# Shaping a nanobody against FhuC

The target is FhuC, the iron(3+)-hydroxamate import ATP-binding protein from Pseudomonadota.

Target sequence: MSSDVLRLNNVTLAWGNQTILKEISGGFRRGSFTAIVGPNGAGKSTLIKALAGQLAPKSGEILLAPEFKRNIALLPQQSELDRDFPMTTFDLVSMGVWRHLGPFRSLSSAQRQQIMQALVQVGLVEQAQDLIGSLSGGQLQRALFARLLVRDAQLIILDEPFAAVDEETQEGLIPILQQWHRDGRTLLIVLHDEELVQRIVPETLVIGRGVVAWGPTAETFTTANMRTAQRRCRAIG

Starting nanobody, numbered sequentially rather than by an antibody scheme: EVQLVESGGGVVQPGGSLRLSCVASRIDIEDHWMAWYRQTPGNQRDWLATINPGGSTTYADSVKGRFTVSRDNAKNTVYLQMNSLRPEDTALYYCRDLDDYYWGQGTLVTVSS

All structures and binding changes here are computed predictions, not experimental observations.

## The CDR2 and CDR3 loops

What do the binder edits P53→G and L98→R do?

Prediction: Computed binding goes down sharply, and the mutant has no reliable placement. P53 touched target W98 and hydrogen-bonded to target R105, while L98 lay against target F85. A looser loop or a charge beside that aromatic ring could be responsible.

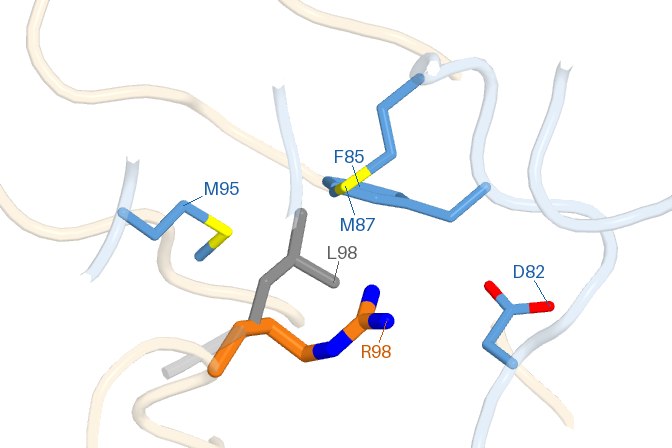
L98→R near target D82, F85, M87 and M95, with the old side chain gray, the new one orange and target residues blue. Throughout, dashed lines are the polar contacts of just the one model drawn; the discussion ignores those that don't recur across predictions.

How does T50→I fare?

Prediction: Predicted binding is essentially unchanged. Isoleucine reaches target F85, where threonine had no steady partner, but the starting design remains the reference, the best so far on which each mutant is built.

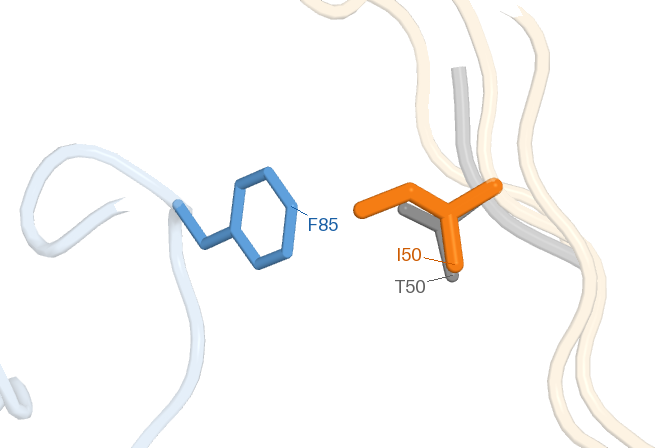
T50→I beside target F85.

What about N52→G with L98→P?

Prediction: The mutant ranks far lower, with no convincing bound arrangement. N52 rested on target W98, and L98 on target F85. Glycine offers no side chain and proline constrains the backbone, so either might disturb the fit.

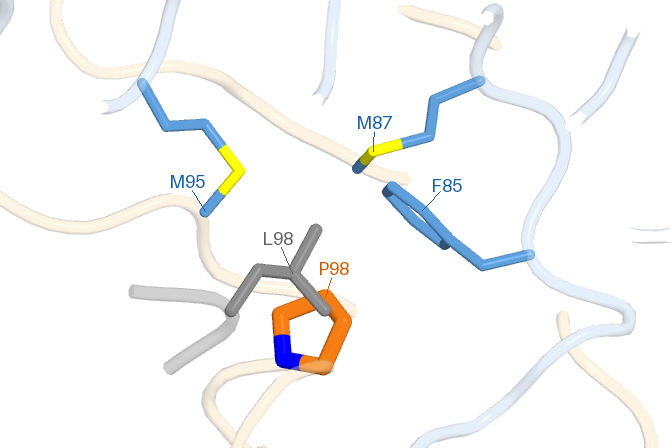
L98→P near target F85, M87 and M95.

What follows from D28→Y and Y101→F?

Prediction: Predicted affinity falls. Position 28 trades its salt bridge with target R70 for simple packing. F101 still meets target P76 and L81 but lacks the hydroxyl to bond with target R147. Either polar loss may matter.

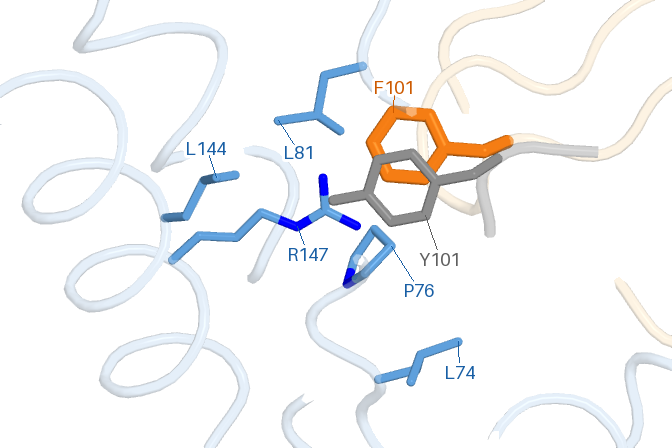
Y101→F among target P76, L81 and R147.

How do L98→W and Y101→L compare?

Prediction: Computed binding goes up, and this mutant becomes the reference. Leucine 98 touched only target F85, whereas tryptophan spans target L81, D82, F85, M87, M95 and I132. L101 keeps target P76 and L81, adds E80 and loses the R147 bond. Broader coverage of a mostly hydrophobic patch is a likely explanation, though neither edit is tested alone.

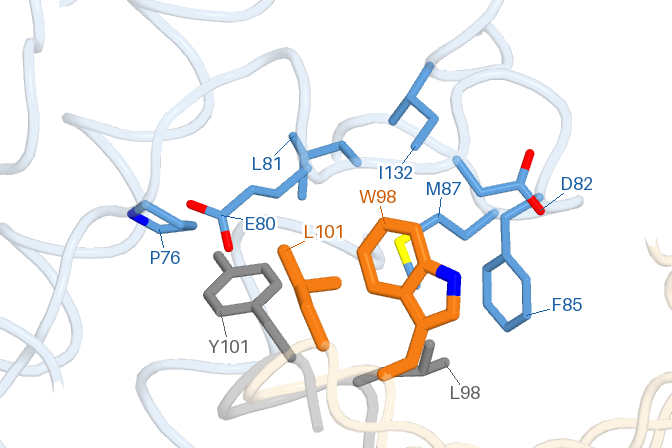
L98→W and Y101→L with target P76, E80, L81, F85, M87 and I132.

What does D99→W do by itself?

Prediction: It is predicted to impair binding severely. Aspartate touched target M95, and tryptophan adds target P76, L144 and R147. These extra contacts do not explain the drop.

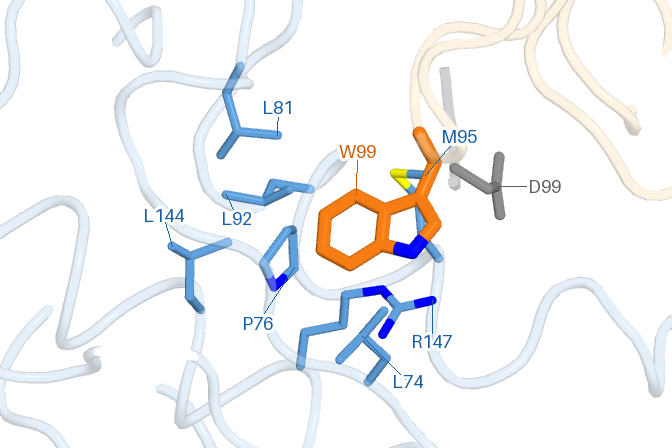
D99→W among target P76, M95, L144 and R147.

## CDR1 and its neighboring loops

What happens with H32→R, T50→S, D100→N and L101→I?

Prediction: This mutant ranks lower. Position 32 still has no stable partner, position 50 keeps the reference's contact with target F85, and position 100 stops grazing target Q54. I101 retains target E80 but loses P76 and L81, suggesting that its different branching fits less well.

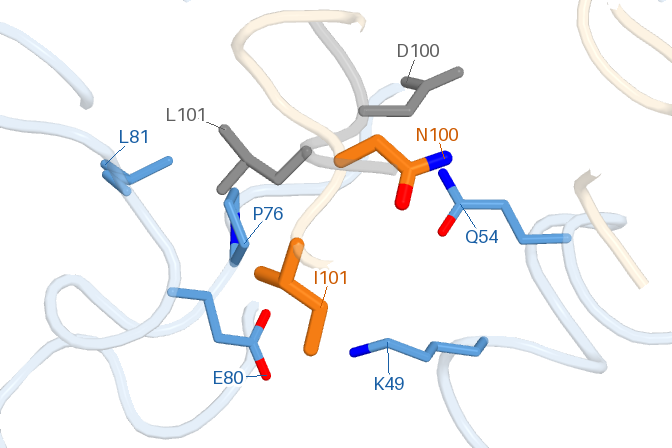
L101→I and D100→N near target Q54, P76, E80 and L81.

How does W33→F fare alongside L101→F?

Prediction: Predicted binding is greatly reduced. F33 keeps target M95 but exchanges target M87 and D91 for target W98. F101 swaps target E80 for R147, and binder W98 loses target L81, so the changes may unsettle neighboring packing.

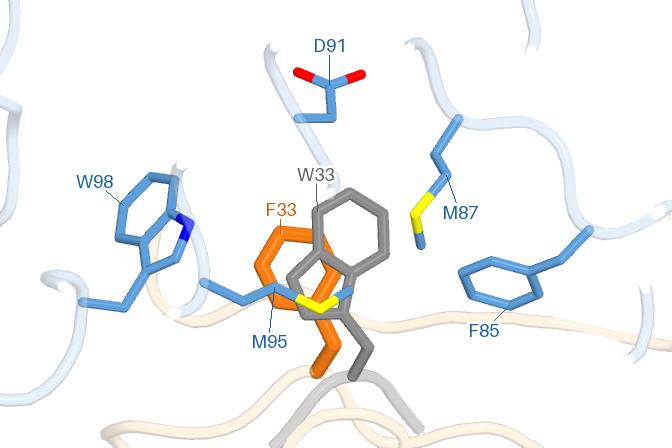
W33→F beside target M87, D91, M95 and W98.

What comes of D28→F, H32→N, W33→F and W98→L?

Prediction: Predicted affinity falls steeply, and no dependable complex emerges. H32 had no steady contact, but the other edits remove the charge paired with target R70 and both tryptophans lying against target M87 and M95. Their individual costs cannot be separated.

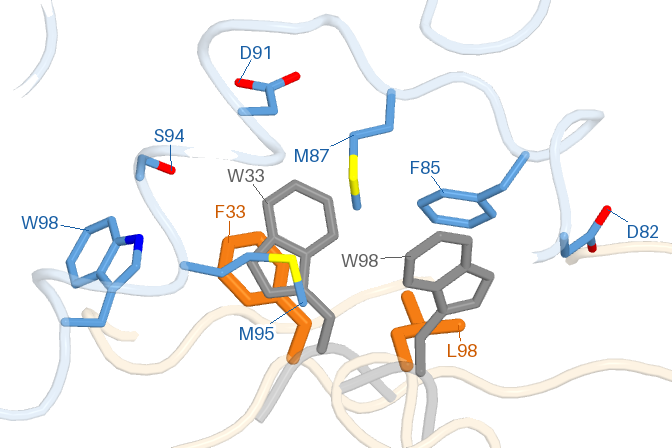
W98→L and W33→F near target F85, M87, D91 and M95.

And W33→F alone?

Prediction: Computed binding goes down. The smaller ring holds target M87 and M95 and gains target W98, but no longer reaches target D91. Tryptophan's broader surface seems to suit this spot better.

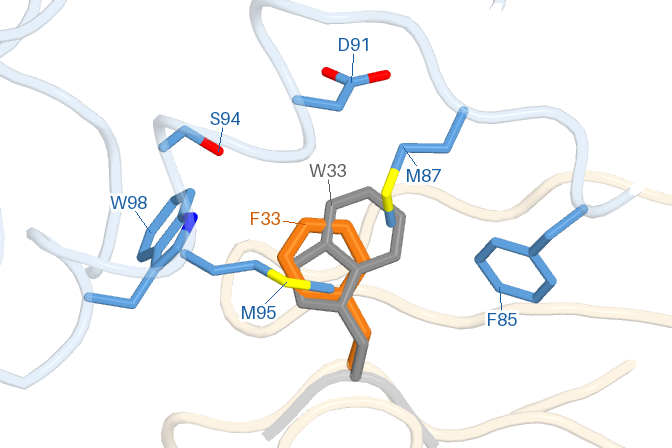
W33→F with target M87, D91, M95 and W98.

What is the effect of D28→G, D31→Y, G54→N and W98→G?

Prediction: The mutant ranks much lower and cannot be placed with confidence. G54 only grazed the target, but D28 and D31 formed salt bridges with target R70 and R105, and binder W98 covered the hydrophobic patch. Removing both charges and that ring probably leaves too little anchorage.

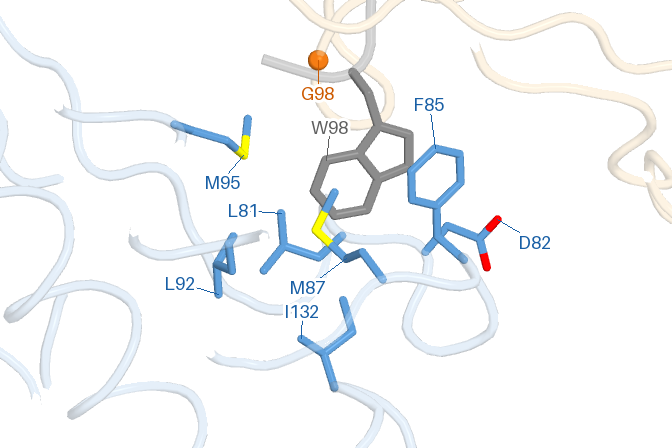
W98→G, laid onto the earlier design's pose, among target L81, F85, M87, M95 and I132.

Where do D28→S, D31→S, R96→H and L101→M lead?

Prediction: Together they are predicted to impair binding heavily. The serines lose the salt bridges to target R70 and R105, H96 drops the hydrogen bond to the backbone of target E80, and M101 keeps only target L81. Lost charge pairing plausibly contributes, despite a new bridge from binder D100 to target R99.

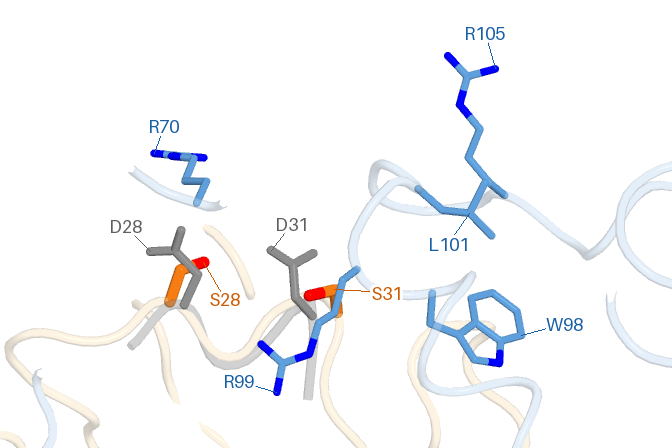
D31→S and D28→S near target R70, W98, R99 and R105.

## Around target F85, M95 and R147

What does T50→I do in the current reference?

Prediction: Predicted binding is improved, and the edit is carried forward. Threonine touched target F85, while the more hydrophobic isoleucine covers both F85 and P86. Binder W47 also gains a hydrogen bond to the backbone of target D84. This edit made no clear difference earlier, so its value appears to depend on the changes at binder positions 98 and 101.

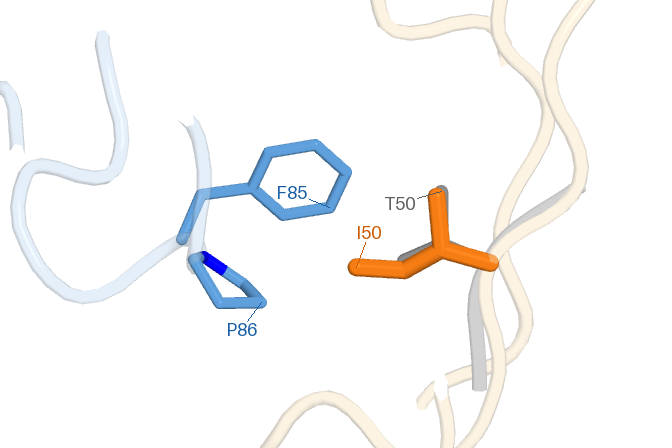
T50→I beside target F85 and P86.

How about W33→N, I50→V, W98→Y and Y102→H?

Prediction: Computed binding goes down a long way. V50 and H102 keep their predecessors' partners, but N33 only brushes the target. Y98 bonds to the backbone of target D82 while losing target L81, M95 and I132. Shrinking the two tryptophans is the likeliest cause.

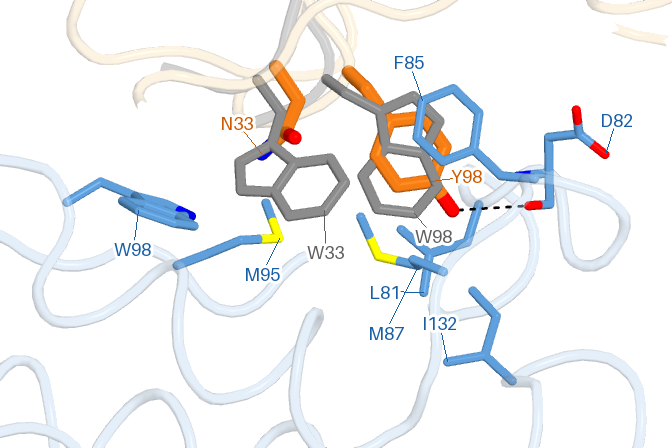
W98→Y and W33→N among target L81, D82, F85, M87, M95 and I132.

What happens when D99→W is paired with L101→F?

Prediction: Predicted affinity falls sharply. Where D99 grazed target M95 and R147, W99 lies against both, reaches target R151 and bonds to R147 through its backbone. F101 trades target E80 for R147. Meanwhile, binder E30 and D31 lose their bonds to target R105, hinting that the rings are accommodated at CDR1's expense.

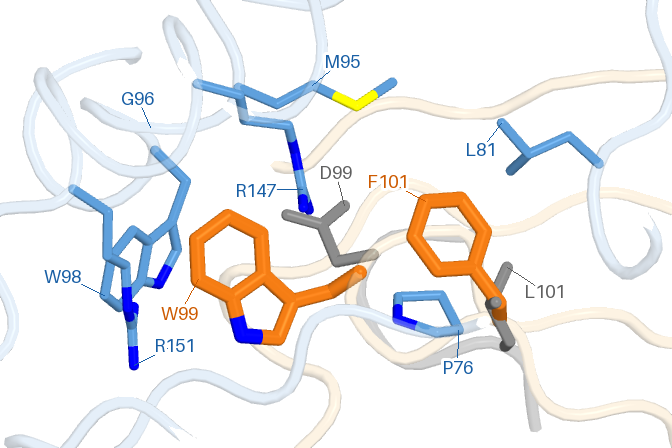
L101→F and D99→W near target P76, L81, M95, R147 and R151.

How does W33→F fare with I50 in place?

Prediction: Predicted binding is reduced. Phenylalanine again gives up target D91 and picks up target W98, reinforcing the case for tryptophan here.

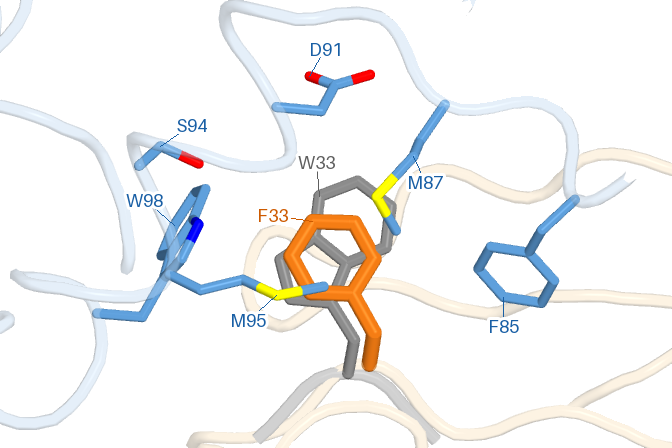
W33→F near target M87, D91, M95 and W98.

What do E30→D, R96→Y, D99→W and L101→F do together?

Prediction: Predicted affinity rises, and all four edits enter the reference. Position 30 switches from a backbone hydrogen bond with target R105 to a salt bridge with target R70. Y96 preserves the bond to the backbone of target E80. W99 replaces glancing contacts with packing against target M95, G96, R147 and R151, plus a backbone bond to R147. F101 keeps leucine's partners and adds target L144 and R147.

The same two rings ranked far lower without E30→D and R96→Y, so one or both of those edits make the difference. Perhaps CDR1 finds a new anchor, or removing a positive charge helps CDR3 settle near the target's arginines.

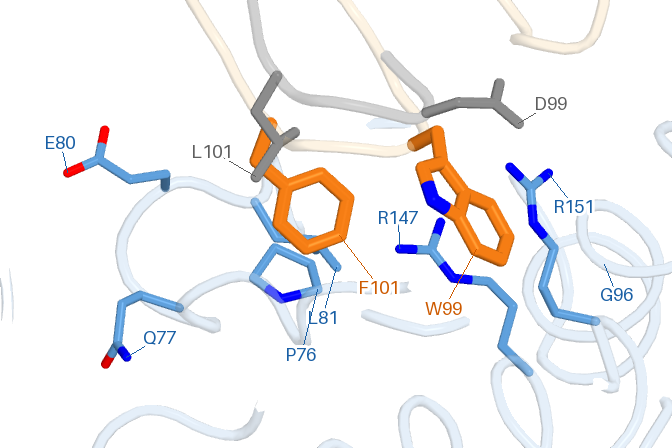
L101→F and D99→W with target P76, E80, L81, G96, R147 and R151.

## The whole interface

This last mutant is the best overall and ranks far higher than the start in predicted binding. It carries E30→D, T50→I, R96→Y, L98→W, D99→W and Y101→F.

Final sequence: EVQLVESGGGVVQPGGSLRLSCVASRIDIDDHWMAWYRQTPGNQRDWLAIINPGGSTTYADSVKGRFTVSRDNAKNTVYLQMNSLRPEDTALYYCYDWWDFYWGQGTLVTVSS

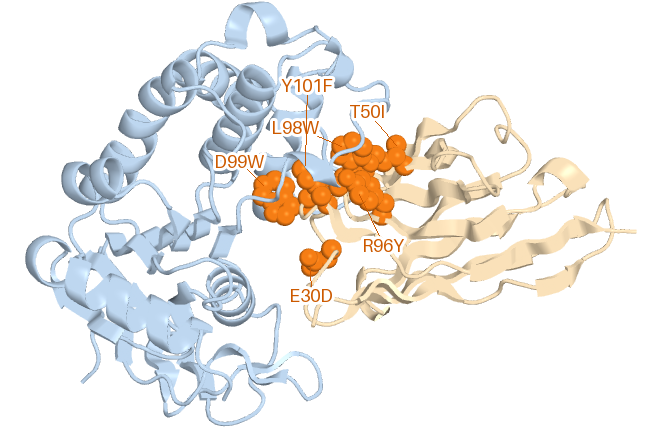
The final complex, with the target pale blue, the binder pale orange and side chains that differ from the start as orange spheres.

The predictions favor a broad aromatic core: binder W98 across target L81, F85, M87, M95 and I132, with binder W33 against target M95. Beside them, hydrophobic I50 and framework W47 cover target F85. In CDR1, they favor aspartates at 28, 30 and 31, which between them pair with target R70, R99 and R151.

Binder W99 and F101 extend the packing around target R147, but are favored only in the company of D30 and Y96. The changes to avoid are smaller side chains at 33 or 98, stripping CDR1 of its acids, and adding tryptophan at 99 alone, where more contact still gives weaker predicted binding.